User: What surface does this nanobody cover on its target, the UPF0301 protein H0U22_07275 from Geodermatophilaceae?

Target: MSPSPTPDRDRQPSTAHLGWAPGAGQDIVAGGLLIAMPVLADPNFSHTVIFVLEHSSDGTVGVVLNRPSEVSLEHVLPTWAPLATGSEFFHVGGPCQTDAALCLARGPLLDARAGIDGGRAELSALGLKPTGPGVFLADLDVEPVPSAQLISDIRVFAGYAGWSAGQLDAEIAEGAWVCLPSLPEDVFTISPATLWRTVLARQRGPLGILRSAPEDPALN

Starting nanobody: EVQLVESGGGVVQPGGSLRLSCAASGFTFSDYVMYWYRQAAGIERELIAAISTRGRAYYVDSVKGRFTISRDNSENTMYLQMNSLRAEDTGLYYCARRKGDSILSYLTGNRIWGQGTLVTVSS

Predicted starting complex, target first:
């Protein structure tokens, strides 16, 4: 059922704003997700789920989680590729600096090390930096052998998505994105083709209903 | 302009010692993780040691126990003390820094390099 208009008189309601008003999700935060809403037609971002790496008054940086490429990690990063237990390919992280890569890592031993005194300094020397709950940036220019025992999975992204100051806020106000909390399995998805539906299906209320009518609301 | 200048390389017999220095200028040295790399002939540069902003050190297994990395933030200088040198330690030694300290400093290829200093362990 389409949202009912709430006209004051004979004004026609805009359907683009009634179900997707600002505040439908949460505030933008590092470690959260940006979900591309159906109105967003930009081919760089249509149906994407973006993990926010950094958000400040200067702008926002994130990586697209659900666009794997055909480029094998083993051919380009053979010492890192064994650590990519859920995906053997680079992901397209966004349109910025597509000839460079960022790496996200996880593992219970990483979490444990980061939680003890002095552990973050040790991880920093190994090229590892916390960037969200259970998520670490990994410096691909540092050999992974000493850190490999701490890492249970990685995802490697060619390029990133960037927004200048105020740009993302404006795009959210236009209904292009919704900010939602992440789960660790989102960042390290083994099902990129269904991630967009999976994240929306988790939500109660209009966001979940919009994505689950009338096809298969129990699945992606 | 950011500059890194290595010194202290030379020729040494197996079992000998050398101390390398990396003089840094053009940035706030104490804010950056610093690295030592080496490059043997015909091989890609390899990381051998790193030191955090707080002085926590990391070493690859092949040099652990023989090499010590340190930094003097008041003199904007990093050091590599190399003891018990072996023939396989021969190579060009580089200090390096990431280009920035932000999330984007983790992009690949984001290193600033010195010119290198040659270490030869002869015989």
């Amino acid at each position: 059922m389409s949202p009912s208009p709430t006209p004051d008189r004979d004004r026609q309601p805009s359907t683009a704003h009634l179900g997707w008003a600002p505040g439908a999700g949460q505030d933008i935060v590092a470690g959260g997700l940006l979900i591309a809403m159906p109105v967003l037609a930009d081919p760089n971002f249509s149906h994407t789920v973006i993990f926010v790496l950094e958000h400040s008054s200067d702008g926002t940086v994130g990586v697209v989680l659900n666009r794997p490429s055909e480029v094998s990690l083993e051919h380009v990063l053979p010492t890192w590729a064994p650590l990519a237990t859920g995906s053997e390919f680079f992901h397209v992280g966004g349109p910025c600096q597509t000839d460079a890569a960022l790496c996200l890592a996880r593992g219970p031993l990483l979490d444990a090390r980061a939680g003890i005194d002095g552990g973050r300094a040790e991880l920093s020397a190994l090229g590892l930096k916390p960037t969200g709950p259970g998520v670490f940036l990994a410096d691909l220019d540092v050999e992974p052998v000493p850190s490999a025992q701490l890492i249970s999975d990685i995802r490697v992204f060619a390029g990133y998505a960037g927004w200048s100051a105020g740009q993302l806020d404006a795009e959210i106000a236009e209904g292009a994105w919704v900010c939602l909390p992440s789960l660790p399995e989102d960042v390290f998805t083994i099902s990129p083709a269904t991630l967009w539906r999976t994240v929306l299906a988790r939500q109660r209320g209009p966001l979940g209903i919009l994505r689950s009518a009338p096809e298969d609301p129990a699945l992606n | 302009e950011v500059q890194l200048v290595e010194s202290g390389g030379g020729v040494v017999q197996p079992g000998g010692s050398l101390r390398l220095s990396c003089a840094a200028s053009g940035f706030t040295f104490s804010d950056y993780v610093m690295y030592w790399y080496r490059q043997a002939a015909g091989i890609e540069r390899e990381l051998i040691a790193a030191i955090s902003t707080r002085g926590r050190a990391y070493y690859v297994d092949s040099v652990k126990g023989r090499f010590t990395i340190s930094r003097d933030n008041s003199e904007n200088t990093m050091y590599l003390q190399m003891n018990s040198l072996r023939a396989e330690d021969t190579g060009l030694y580089y200090c390096a820094r990431r280009k920035g300290d932000s999330i984007l400093s983790y992009l690949t290829g984001n290193r600033i390099w010195g010119q290198g200093t040659l270490v030869t362990v002869s015989s």

Expert: CDR3 covers a hydrophobic patch around target Leu102, Leu137 and Tyr160, bordered by a loop carrying Asp139 and Asp141. CDR2 rests on the target helix around Ala125. Numbering is sequential along each chain, not an antibody scheme. All structures and outcomes here are model predictions, so experiments might disagree.

User: What does V33T/Y106V do to the binder?

Expert: Predicted affinity decreases sharply. Binder Val33 only grazes target Ser124, but Tyr106 lies against the target's Lys129, Leu137 and Asp139. The variant has no reliable pose, though valine is probably too short to replace that ring.

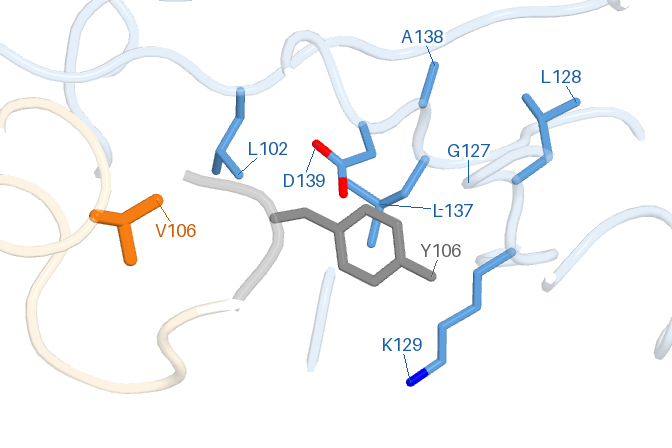
Y106V is overlaid on the parent's pose, with the old side chain gray, the new one orange, and target residues including Lys129, Leu137 and Asp139 blue. Only one of the repeated predictions is pictured each time, with dashes for its possible hydrogen bonds; the text counts only contacts that most of the models share.

User: And A50I/Y106L?

Expert: This pair is computed to be unfavorable, with uncertain geometry. Isoleucine may crowd target Ala125, which binder Ala50 touches, and leucine lacks tyrosine's flat face.

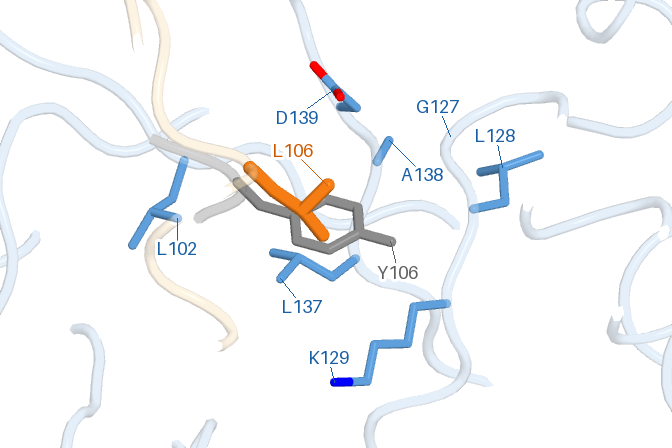
Y106L appears beside target Lys129, Leu137 and Asp139.

User: What about V33I/Y58F/R98T/D101L?

Expert: Predicted affinity falls steeply. Binder Tyr58, which meets target Ala125, Leu126 and Pro146, loses only its hydroxyl, and the other three residues hardly reach the target. Without a dependable new pose, these contacts don't explain the drop.

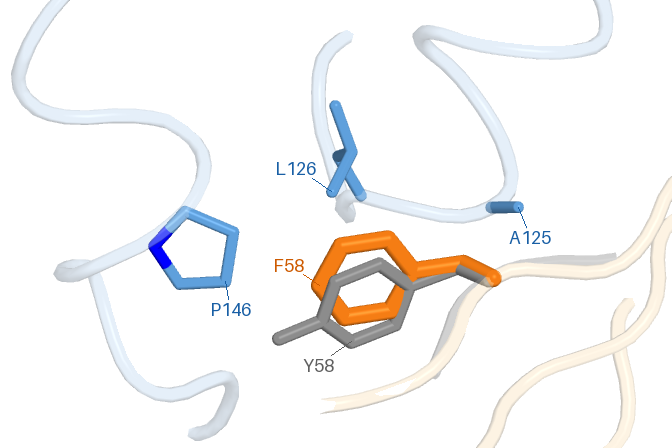
Y58F is overlaid on the parent's pose near target Ala125, Leu126 and Pro146.

User: Y58S/Y106H?

Expert: It is computed to be strongly unfavorable. No clear pose emerges, but shrinking both tyrosines plausibly removes packing against the target's helix and Leu137 together.

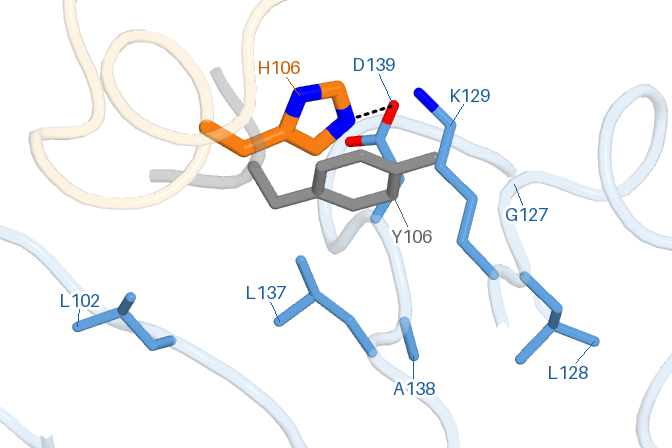
Y106H is shown with target Lys129, Leu137 and Asp139.

User: How does D101S/I103V/L107I fare?

Expert: Predicted affinity increases, and this variant becomes the parent. Binder Val103 keeps isoleucine's contacts with target Leu53, Glu54 and Leu137 and adds Val61. Binder Ile107 retains target Ala100, Leu102 and Tyr160 and adds Gln97 and Ala101. Binder Ser101 gives up a marginal contact with target Lys129, while binder Arg54 now reaches target Ala121. A snugger hydrophobic fit may be responsible, though no swap is isolated.

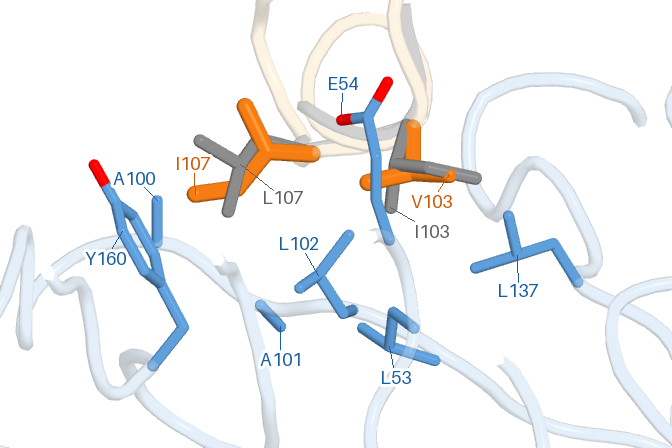
I103V/L107I sits among target Leu53, Glu54, Ala100, Leu102 and Tyr160.

User: What happens with S52I/R98Y/V103Y?

Expert: There is a large decrease in predicted affinity, and no trustworthy pose. In the parent, binder Ser52 touches target Ala121 and binder Arg98 forms a salt bridge with target Asp139. Tyrosine cannot supply that charge, and a ring may overfill Val103's site.

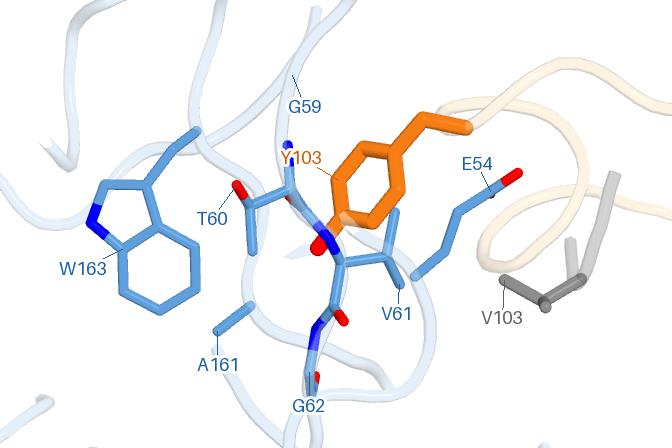
V103Y is overlaid on the parent's pose beside target Glu54, Val61 and Trp163.

User: And G109A/R111I?

Expert: The pair is computed to be highly unfavorable, and its placement is unresolved. Isoleucine removes binder Arg111's salt bridge to target Asp139. Binder Gly109 hydrogen-bonds through its backbone to target Asp141, an arrangement an added methyl might disturb.

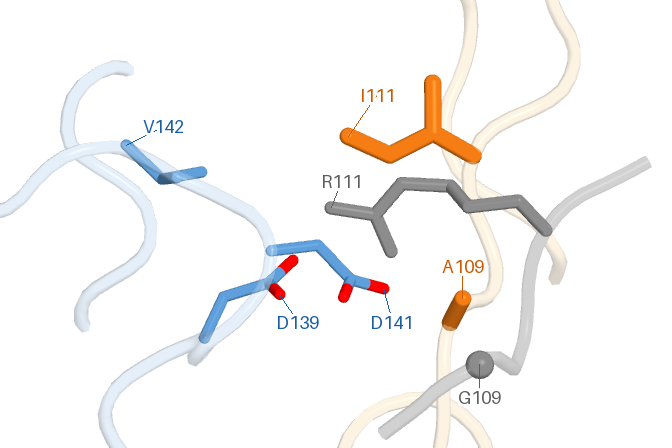
G109A/R111I is drawn with target Asp139, Asp141 and Val142.

User: What about R54E/T108Y?

Expert: Predicted affinity increases greatly, so both swaps carry forward. Binder Tyr108 loses threonine's side-chain hydrogen bond to target Ala101 but keeps the backbone one. It still lies against target Ala101 and Leu140 and now reaches Leu77 and Asp141. Binder Glu54 touches target Ala121, as arginine did. Elsewhere, binder Tyr106 gains target Ala138, while binder Ile107 loses target Gln97 and Tyr160. The ring's broader coverage may help, but the charge reversal could also contribute.

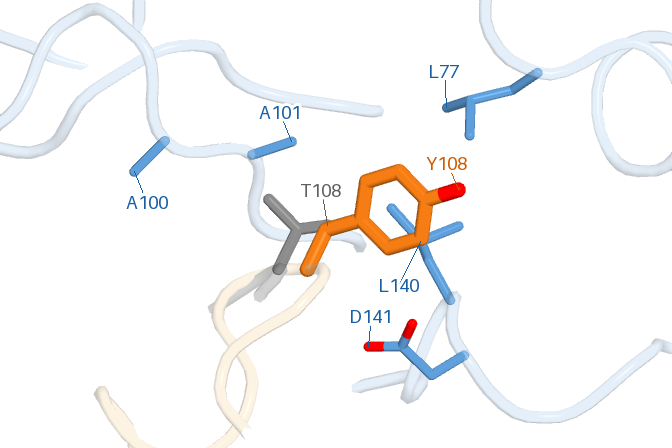
T108Y appears with target Leu77, Ala101, Leu140 and Asp141.

User: R56V/Y58V/I107L/Y108R?

Expert: This set is computed to be favorable and becomes the parent. Binder Leu107 regains target Tyr160, and binder Tyr35 and Ala50 pick up target Val142 and Ala125, respectively. Both valines stay on the helix, although position 56 loses a salt bridge to target Glu122 and position 58 loses target Val142. Binder Arg108 packs less widely than tyrosine but retains target Leu77, Leu140 and the backbone bond to Ala101. Better overall seating may outweigh the losses.

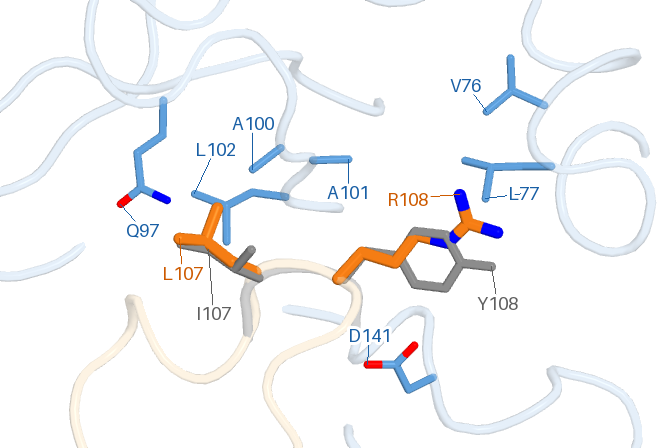
I107L/Y108R is shown near target Leu77, Ala100, Ala101 and Leu102.

User: How about V103A/L104V/L107V/R111E?

Expert: Predicted affinity decreases substantially. The new valines keep their partners, but binder Ala103 loses target Val61 and Leu137 while gaining a backbone hydrogen bond to target Glu54. Binder Glu111 abandons the Asp139 salt bridge and sits near target Asp141, where like charges probably repel. The framework's Tyr37 and Leu47 also lose their hold on that loop.

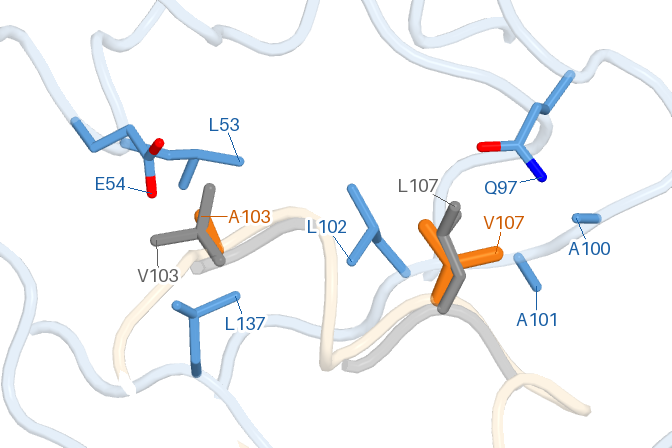
V103A/L107V is drawn among target Leu53, Glu54, Leu102 and Leu137.

User: And S52T/E54K/V58A/R111E?

Expert: The combination is computed to be very unfavorable, with no settled pose. Glutamate again replaces an arginine facing the acidic loop, and alanine offers target Ala125 and Leu126 less surface. The effect of the two swaps beside target Ala121 is unclear.

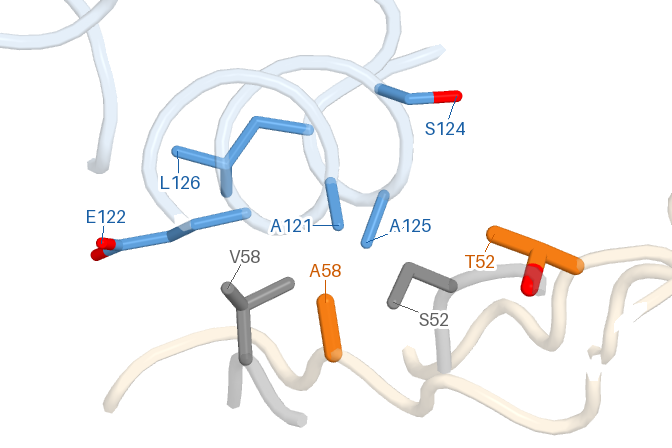
S52T/V58A appears alongside target Ala121, Ala125 and Leu126.

User: What does V58T/L107K/N110L/R111A do?

Expert: It lowers predicted affinity sharply. The pose is uncertain, but lysine would bring a charge against target Leu102 and Tyr160, threonine adds polarity beside target Leu126, and alanine cannot pair with target Asp139. Binder Asn110 only skims target Asp141 in the parent.

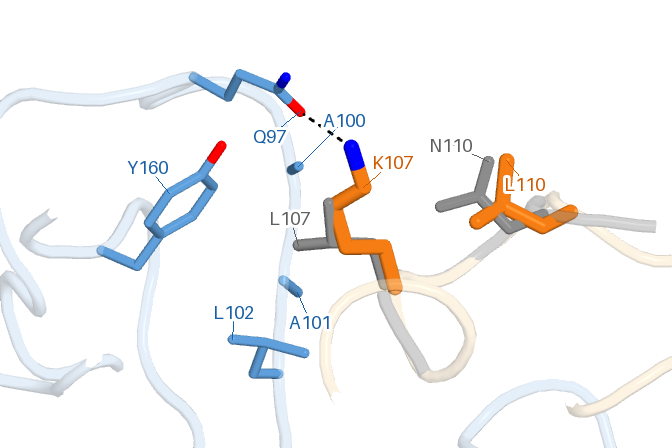
L107K/N110L is shown with target Ala100, Leu102 and Tyr160.

User: S52A/G100D/R108Y/G109R?

Expert: Predicted affinity drops steeply. Binder Ala52 keeps target Ala121, binder Asp100 gains hydrogen bonds to target Ser124 and Lys129, and Tyr108 resumes its earlier packing. However, binder Arg109 trades glycine's backbone bond to target Asp141 for contacts with Gln97 and Ala100. Binder Arg111 switches from target Asp139 to Asp141, and binder Val103 loses target Val61. Replacing the glycines may distort CDR3 at a cost the new bonds cannot repay.

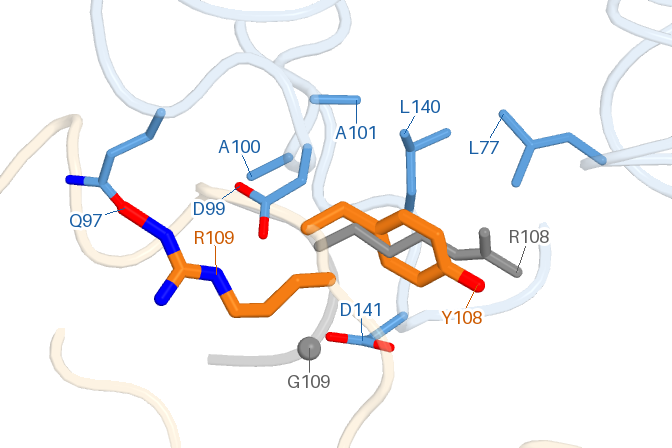
R108Y/G109R sits near target Leu77, Gln97, Ala100 and Asp141.

User: What about V58M/Y106T/L107Y/R111K?

Expert: These swaps are computed to be strongly unfavorable and yield no reliable pose. Threonine removes the ring lying on target Leu137, while methionine and tyrosine may crowd target Leu126 and Leu102, respectively. Lysine preserves arginine's charge but not its geometry.

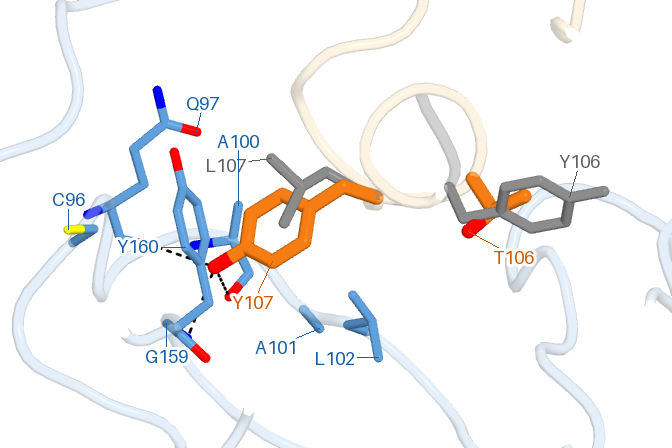
Y106T/L107Y is drawn with target Ala100, Leu102 and Tyr160.

User: And Y59D/Y106N?

Expert: The decrease in predicted affinity is large. Binder Asn106 merely brushes target Ala101 and Leu137, whereas tyrosine covers Lys129, Leu137, Ala138 and Asp139. Binder Arg108 also loses target Leu140. Y59D gives up only a faint contact with target Pro146, so Y106N is the likelier cause, though it isn't isolated.

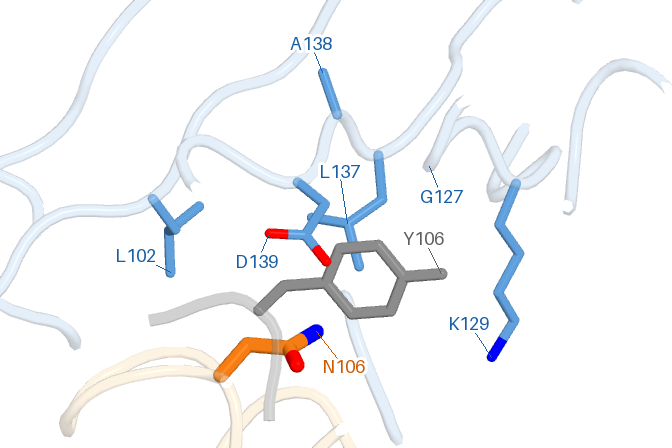
Y106N appears beside target Lys129, Leu137, Ala138 and Asp139.

User: How does S52I/V58W/R98K/Y106R fare?

Expert: It is computed to be highly unfavorable. With placement unresolved, possible reasons include extra bulk against the target helix, an altered salt bridge to target Asp139, and the loss of binder Tyr106's ring.

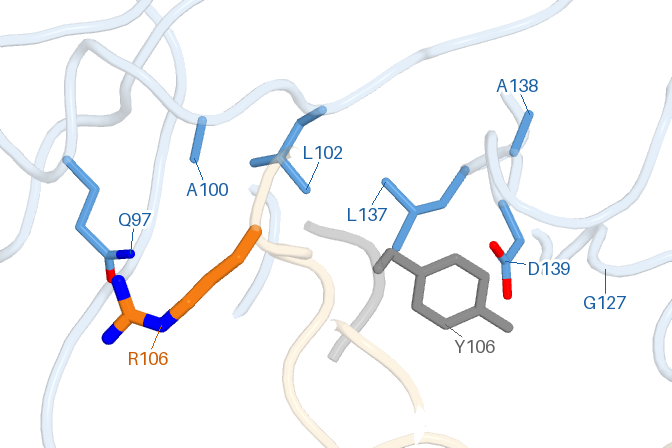
Y106R is overlaid on the parent's pose near target Leu102, Leu137 and Asp139.

User: Y59M/Y106K/R111Y?

Expert: Predicted affinity decreases greatly, and no dependable pose results. Binder Tyr59 is peripheral, so losing Tyr106's packing and Arg111's salt bridge to target Asp139 probably matters more.

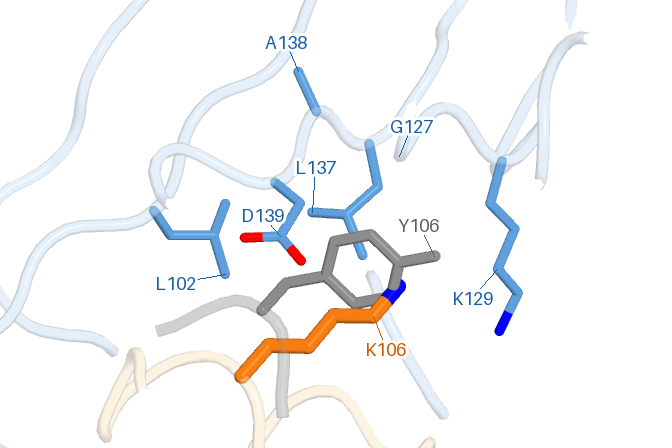
Y106K is shown with target Lys129, Leu137 and Asp139.

User: Which design is best overall?

Expert: The best carries R54E/R56V/Y58V/D101S/I103V/T108R, with position 107 back at leucine. Its predicted affinity is far above the start's, and its interface is modelled confidently.

Final nanobody: EVQLVESGGGVVQPGGSLRLSCAASGFTFSDYVMYWYRQAAGIERELIAAISTEGVAVYVDSVKGRFTISRDNSENTMYLQMNSLRAEDTGLYYCARRKGSSVLSYLRGNRIWGQGTLVTVSS

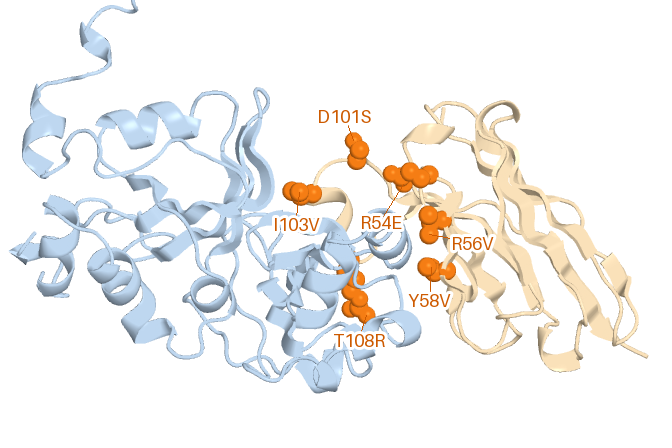
The whole complex shows the target in pale blue and the binder in pale orange, with side chains that differ from the start as orange spheres.

User: What does this target want from a binder?

Expert: The predictions favor a CDR3 with medium-sized aliphatic side chains at 103, 104 and 107 on the hydrophobic patch, Tyr106 across target Leu137, and Arg98 and Arg111 paired with target Asp139. Binder position 108 suits tyrosine or arginine, both long enough to reach target Leu77, while its backbone and Gly109's hydrogen-bond to the target. Compact CDR2 residues such as Ala50, Val56 and Val58 fit the helix, and binder Tyr35, Tyr37 and Leu47 hold the acidic loop.

The predictions disfavor variants that replace binder Tyr106, Gly109 or Arg111, put charge or a ring at 107, or change 103 to alanine or tyrosine. Because swaps always come in groups here, each single-position preference remains an inference.